The target is the head-tail adaptor protein from Agromyces: MGTNRRYPDRADERADEIRLEQAKLGSPVSLTTAEVRRTGHGAEAREPIPVNASVRYRFVYEEPRTVEGEAMAWTRGAVLVKYLDPVTNQDQFVWVYANAVTRRTQP

The starting design is a nanobody, numbered sequentially along its chain: QWQLVESGGGLVQAGGSLRLSCTASGFTDPPYLMGWYRQTAGNEREWVAFILEGLGPFYADSVKGRFTISRDNAKNTVYLQMNSLKPEDTAVYYCAAARDGTALNSWGQGTPVTVSS

This is the structural model for those sequences.
Amino acid sequence: MGTNRRYPDRADERADEIRLEQAKLGSPVSLTTAEVRRTGHGAEAREPIPVNASVRYRFVYEEPRTVEGEAMAWTRGAVLVKYLDPVTNQDQFVWVYANAVTRRTQP
Amino acid sequence: QWQLVESGGGLVQAGGSLRLSCTASGFTDPPYLMGWYRQTAGNEREWVAFILEGLGPFYADSVKGRFTISRDNAKNTVYLQMNSLKPEDTAVYYCAAARDGTALNSWGQGTPVTVSS
Repeated sequence: MGTNRRYPDRADERADEIRLEQAKLGSPVSLTTAEVRRTGHGAEAREPIPVNASVRYRFVYEEPRTVEGEAMAWTRGAVLVKYLDPVTNQDQFVWVYANAVTRRTQP
Repeated sequence: QWQLVESGGGLVQAGGSLRLSCTASGFTDPPYLMGWYRQTAGNEREWVAFILEGLGPFYADSVKGRFTISRDNAKNTVYLQMNSLKPEDTAVYYCAAARDGTALNSWGQGTPVTVSS
């Protein structure tokens, strides 16, 4: 059971702004659930782990971007990365293959 | 594209509780990832919590132990139970969602929460 009422223009306006930014500058690609499952069982990080990750962006034919982020969870072959997306200036969450991730050096 | 409908915001005294809801509706696949962000005047949106299929929930440090995110997949609805509220939790709370294989690209209009001391 949903509502019959369209939400206010401000909600539509913000969603449109994000879509336009991503259409022009690209949106990050995440592995699908099926792809992640093929890499093993998941485990969650007790504390987020600083990483660099190579993240692909769709709709712009550019090489993957290296981002600074945190590993939130992983399987044997995939990592869930949280990072501040420079395109939208919002935290994003993407799955990438483990070979696209390196742990950052921390004290 | 989903339409995200938030509800449950309001005015509450410090130490009190509120429960936010967000329902995703549409004719496309259900959301893979759903979560909450918040924004105070003049600041960037701050991640609060998210939950995804088979993993989570995950929380920002500022809300761990006080906030609980949960999901009803049958209703495509995510909830944020906010307990032990502090004046610092005053913000507009936004629901966000992503399809399987994508990043967050859908946002609700926001529901304001005011915590008075």

All structures and binding outcomes here are computed predictions, not measurements.

Does predicted binding go up, go down or stay flat when the binder takes on G56N and G101H? Down, so the starting design remains the reference, the best design so far, on which each mutant is built. In CDR2, N56 keeps the backbone hydrogen bond to target E44 and adds packing against it. In CDR3, H101 rests on target T32 but gives up glycine's backbone pairing with target S30. Binder L52 gains contact with target L80, while binder Y32 loses its hydrogen bond to target W95 and binder D100 stops packing against target T33. The disturbed CDR3 contacts may be the cost, though the substitutions are not tested separately.

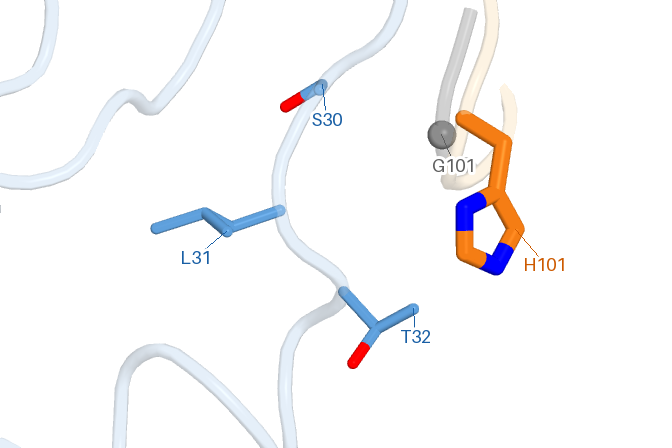
G101H beside target S30, L31 and T32, with the old side chain in gray, the new one in orange and target residues in blue. Each close-up shows one of several predicted models, with close polar atoms joined by dashes; the text goes by what most predictions agree on, which may be fewer bonds.

Would you expect D100T to help this binder engage the target? No, predicted engagement seems unaffected, and the reference stays. Like aspartate, threonine at this CDR3 position hydrogen-bonds to the backbone and side chain of target T33. Packing against target T32 and T33 is lost, while binder L52 picks up target L80. The hydrogen bonds may matter more here than the negative charge.

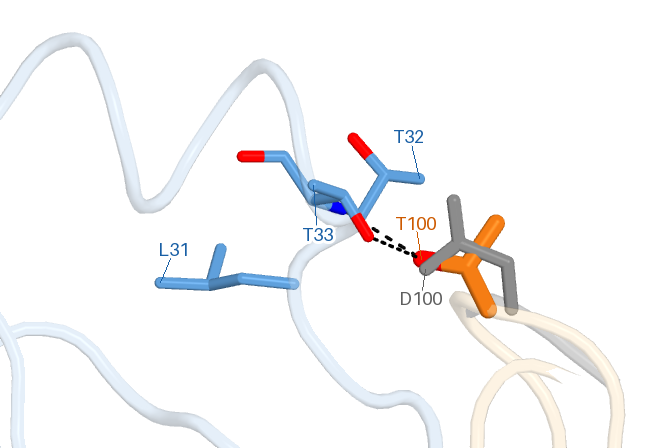
D100T with target L31, T32 and T33.

Is A103G likely to make the binder stickier toward the target? Yes, it is predicted to be stickier, and this mutant becomes the reference. The CDR3 alanine lies against target P28 and Q92, whereas glycine forms a backbone-to-backbone hydrogen bond with P28. Meanwhile, binder L52 replaces F50 against target L80. Glycine allows backbone angles that other residues disfavor, which may help CDR3 pair with this target loop.

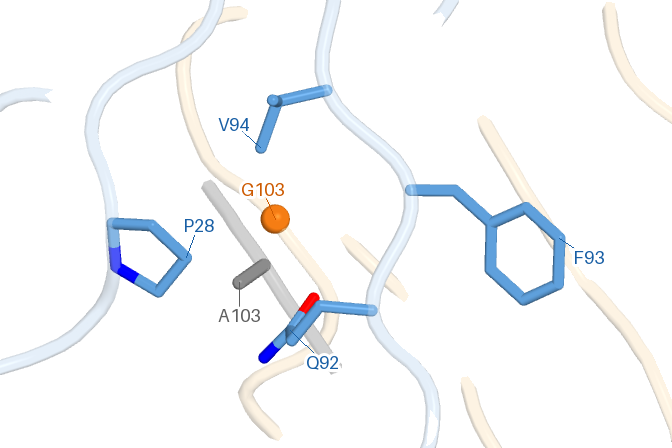
A103G with target P28, Q92, F93 and V94.

Does a mutant with Y32N and D100N gain or lose affinity? It loses a great deal of predicted affinity and is dropped. In the reference, Y32 in CDR1 both packs against and hydrogen-bonds to target W95, while binder D100 holds target T32 and T33. The mutant cannot be placed reliably on the target, so there are no new contacts to interpret. Since position 100 tolerates threonine, losing the large tyrosine ring is a reasonable suspect, but asparagine at 100 could also contribute.

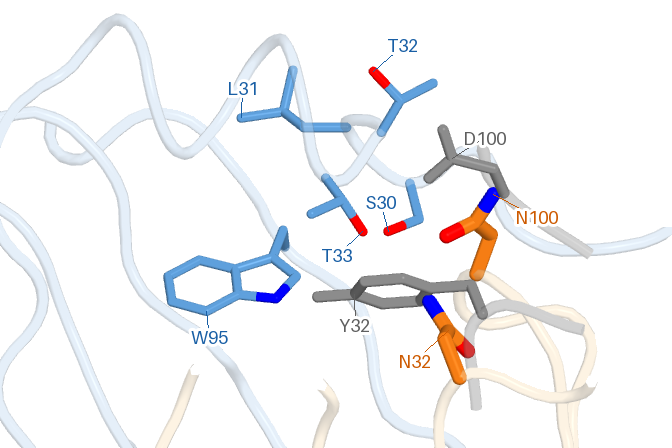
D100N and Y32N with target S30, L31, T32, T33 and W95.

Up, down or flat: how do L55F and L104I affect binding? Up, in the prediction, and both join A103G in the new reference. In CDR2, L55 touches target E44 and W95, while the larger F55 keeps W95 and trades E44 for G42 and A73. In CDR3, I104 preserves leucine's backbone hydrogen bond to target Q92 and its packing against F93. Binder R45 gains contact with target Q90, and binder F50 takes target L80 back from L52. The phenyl ring plausibly covers more nonpolar surface, but the gain belongs to the pair.

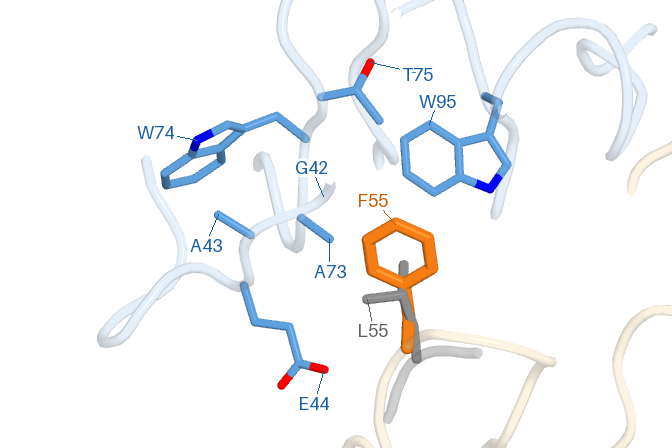
L55F among target G42, E44, A73, W95 and their neighbors.

Should L52V and F58L, both in CDR2, help the binder engage? No, they are expected to hinder engagement, and neither is kept. L52 only grazes target W95, whereas V52 settles against L80 and W95, and binder F50 loses its hold on L80. At 58, leucine keeps target E44 but no longer reaches M72. Binder Y32 gains a hydrogen bond to target S30, and binder F55 meets target E44. These additions may be too little to replace the aromatic packing on M72 and L80, hydrophobic residues on the target's strands.

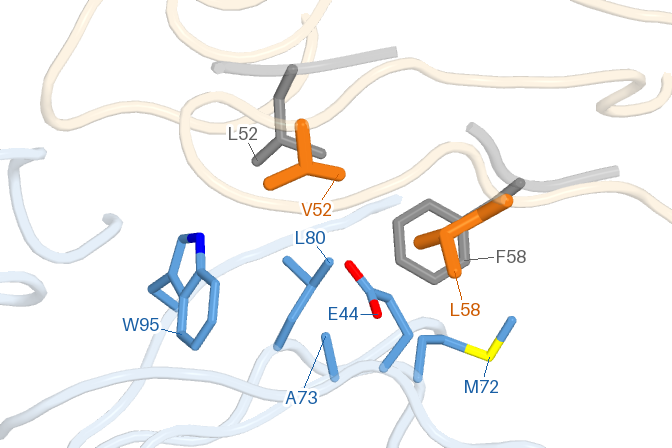
F58L and L52V with target E44, M72, A73, L80 and W95.

Are L33M and T102S likely to make the binder stickier? No, predicted binding is about the same, so the reference holds. In CDR1, the longer, more flexible M33 lies against target F93, which leucine only brushes. In CDR3, T102 skims target P28 and S30, while S102 hydrogen-bonds to S27. The new contacts look useful and do not explain the lack of a gain.

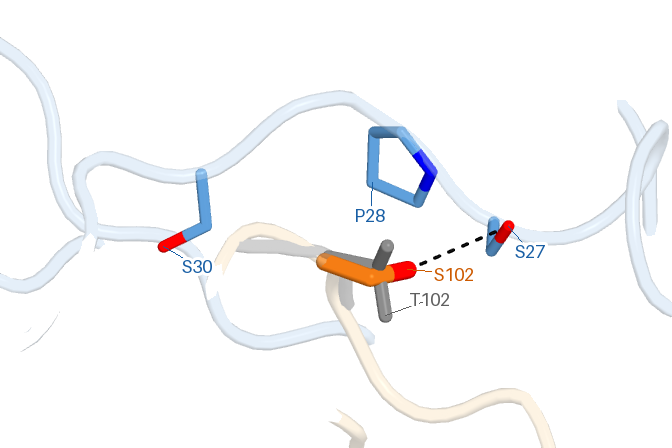
T102S with target S27, P28 and S30.

Is affinity gained or lost with G103M and I104H? Predicted affinity falls sharply, and the mutant is set aside. M103 lies against target F93, without glycine's backbone bond to P28. H104 makes no lasting contact, giving up isoleucine's hold on target Q92 and F93. Binder G101 also loses its backbone bond to target S30, although binder L52 gains target W95. This stretch of CDR3 appears to lose its alignment with the target, perhaps in part because polar histidine is a poor substitute for an aliphatic side chain.

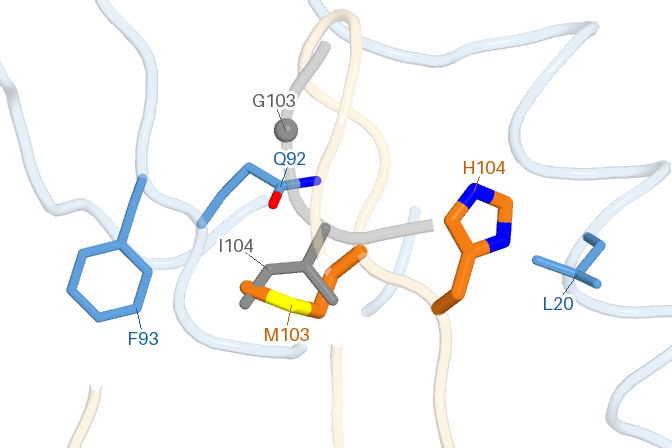
G103M and I104H with target L20, Q92 and F93, the old binder overlaid on the new pose.

Do G56S and R99E send binding up, send it down or leave it flat? The prediction is flat, and the reference is unchanged. S56 makes the same backbone hydrogen bond to target E44 as glycine. Position 99 in CDR3 has no stable contact with either charge, which probably explains why the reversal is tolerated. Binder F55 and F58 gain target E44 and A73, respectively, while the binder's own E44 stops packing against target N89.

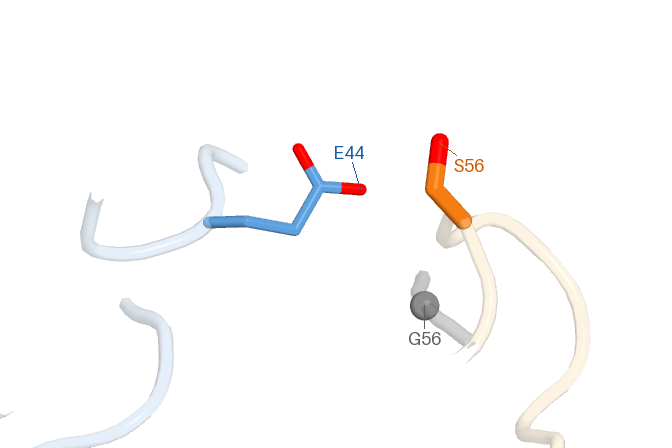
G56S beside target E44.

Would you expect T28P with G56S to improve engagement? No, modelled engagement hardly changes, and neither is carried forward. Position 28 in CDR1 makes no consistent contact as threonine or proline. S56 again preserves the backbone bond to target E44, with the same extra packing by binder F55 and F58. A bond made through the backbone can survive a change of side chain, as it does here.

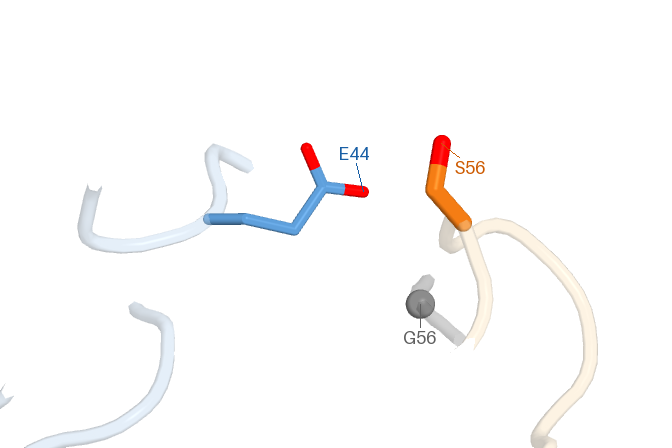
G56S and its target neighbor E44.

Is the binder likely to be stickier with T28P and T102S? No, it is predicted to bind about as well as the reference, which stays. Residue 28 still has no regular partner on the target. S102 again exchanges light contact with target P28 and S30 for a hydrogen bond to S27. Such a bond may bring little because both groups could otherwise bond to water.

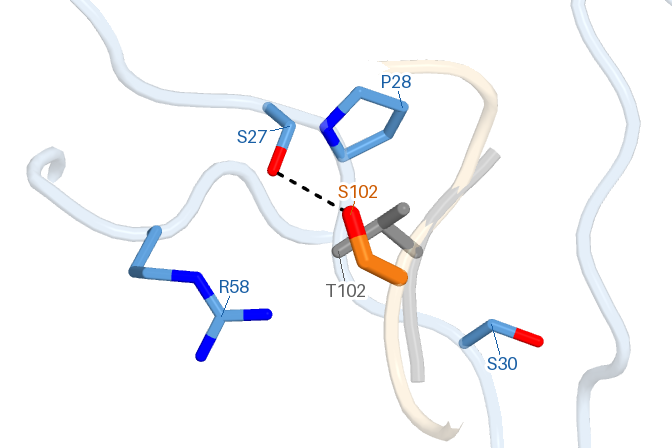
T102S with target S27, P28, S30 and R58.

Does combining L33M with G56S gain or lose affinity? Neither: computed affinity is essentially unchanged, and the reference stands. M33 firms up the slight contact with target F93, S56 keeps the backbone bond to target E44, and binder F55 and F58 again reach target E44 and A73. A longer list of contacts does not necessarily make a better interface.

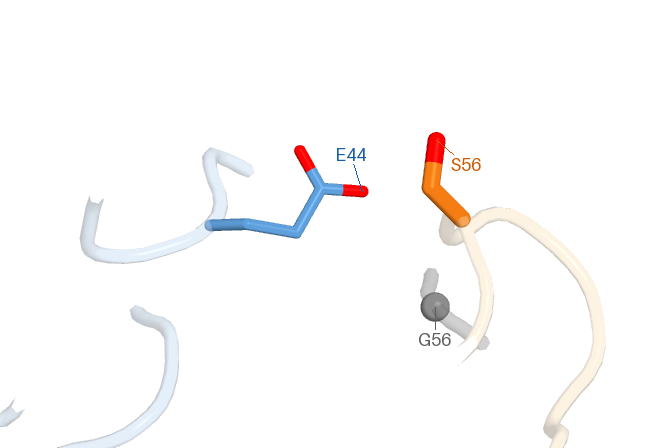
G56S next to target E44.

Up, down or flat: what do G56H and G103L do to binding? Predicted binding is flat, so the pair is not adopted. H56 keeps the backbone bond to target E44 and adds a side-chain hydrogen bond and packing there. L103 replaces glycine's backbone bond to target P28 with packing against P28 and S30. Binder F55 gains target A43 and E44, and binder F58 gains target A73, but binder Y37, R45 and F50 lose interactions with target D91, Q90 and L80, respectively. The gains and losses may cancel. Evidently position 103 can hold a larger residue, at least alongside H56.

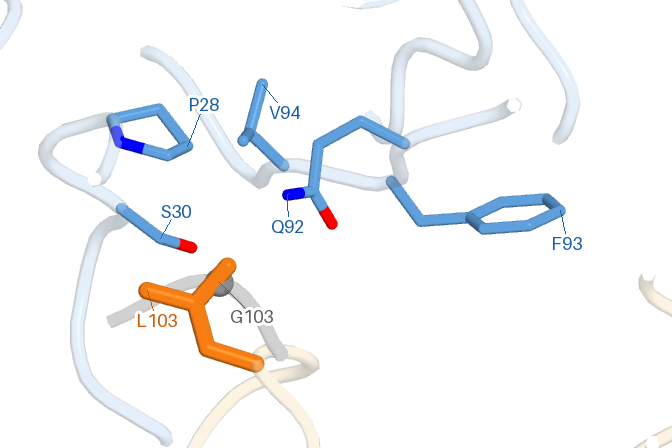
G103L with target P28, S30, Q92, F93 and V94.

Would I104Y on its own help the binder engage the target? No, it is predicted to hinder engagement, and isoleucine stays. I104 hydrogen-bonds through its backbone to target Q92 and sits against F93. Tyrosine does neither and merely grazes target S27 and Q92, though binder F55 gains target E44. The bulky ring probably cannot sit where leucine and isoleucine do, and so pulls the backbone off this target strand. That would also fit the poor result of the mutant containing I104H.

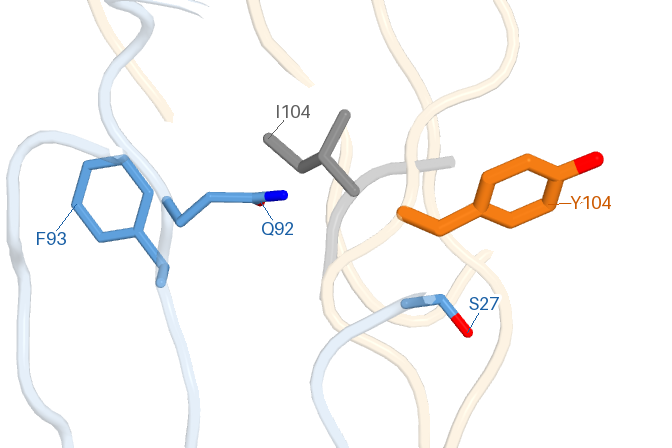
I104Y with target S27, Q92 and F93.

Is T102S alone likely to make the binder stickier? No, predicted binding stays level, and the reference is retained. Threonine lightly touches target P28 and S30, and serine makes only glancing contact with S27, P28, S30 and R58. The hydrogen bond to S27 seen in the paired mutants is absent, suggesting that it is marginal.

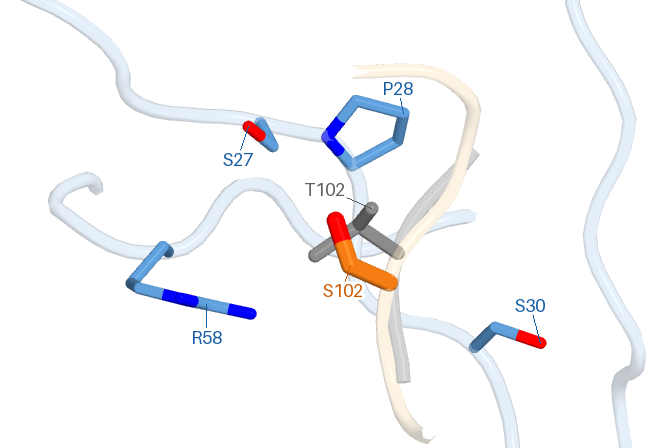
T102S near target S27, P28, S30 and R58.

Does L33M by itself gain or lose affinity? Neither, according to the prediction, so leucine stays. Methionine again turns a faint contact with target F93 into closer packing. Binder W47, F50 and I104 already touch that ring, so there may be little left to gain there.

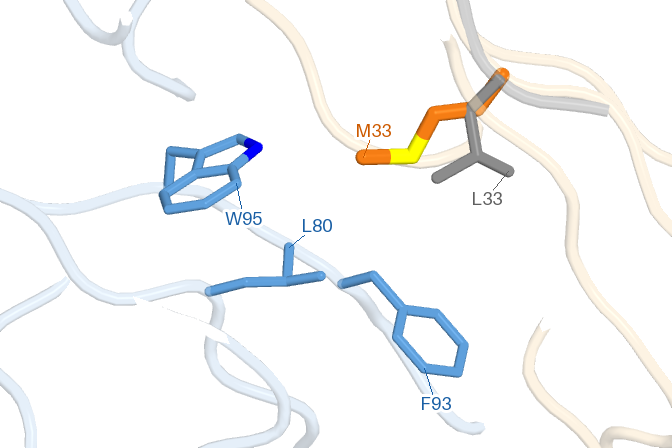
L33M with target L80, F93 and W95.

The best design overall carries L55F, A103G and L104I. It is predicted to bind far better than the starting design, and its interface is modelled with confidence.

Its sequence is: QWQLVESGGGLVQAGGSLRLSCTASGFTDPPYLMGWYRQTAGNEREWVAFILEGFGPFYADSVKGRFTISRDNAKNTVYLQMNSLKPEDTAVYYCAAARDGTGINSWGQGTPVTVSS

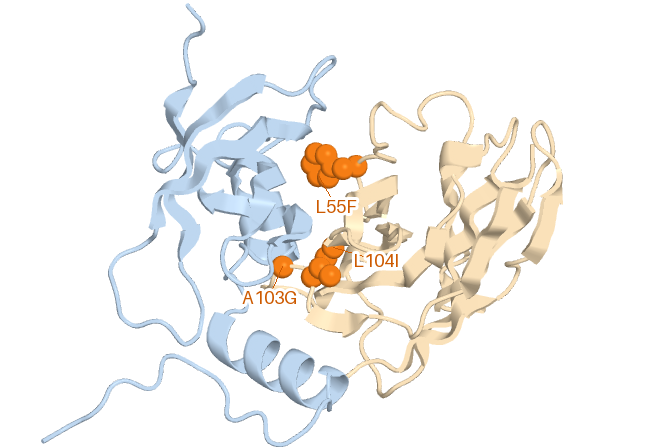
The whole final complex, with the target in pale blue, the binder in pale orange and the side chains that differ from the start as orange spheres.

Against this target, the predictions favor aromatic coverage of the strand residues M72, A73, L80, F93 and W95, supplied by binder Y32, W47, F50, F55 and F58. The binder's framework also contributes Y37, E44, R45 and W107 along target N89 to D91, although no mutant tests these positions.

In CDR3, the predictions favor backbone hydrogen bonds, from binder G101 to target S30, G103 to P28 and I104 to Q92. Glycine beats alanine at 103, the only gain traced to a single substitution. Position 104 suits a branched aliphatic side chain against target F93, and position 100 works with either aspartate or threonine bonding to target T33. In CDR2, position 56 keeps its backbone bond to target E44 with every residue tried. The substitutions at binder positions 28, 33, 99 and 102 bring no predicted benefit.

The clearest thing to avoid is tyrosine at 104. The predictions also disfavor G103M with I104H, Y32N with D100N, G56N with G101H, and L52V with F58L. Although these pairs leave individual blame uncertain, they suggest keeping the binder's aromatic rings at 32 and 58 and avoiding side chains that pull the CDR3 backbone away from the target.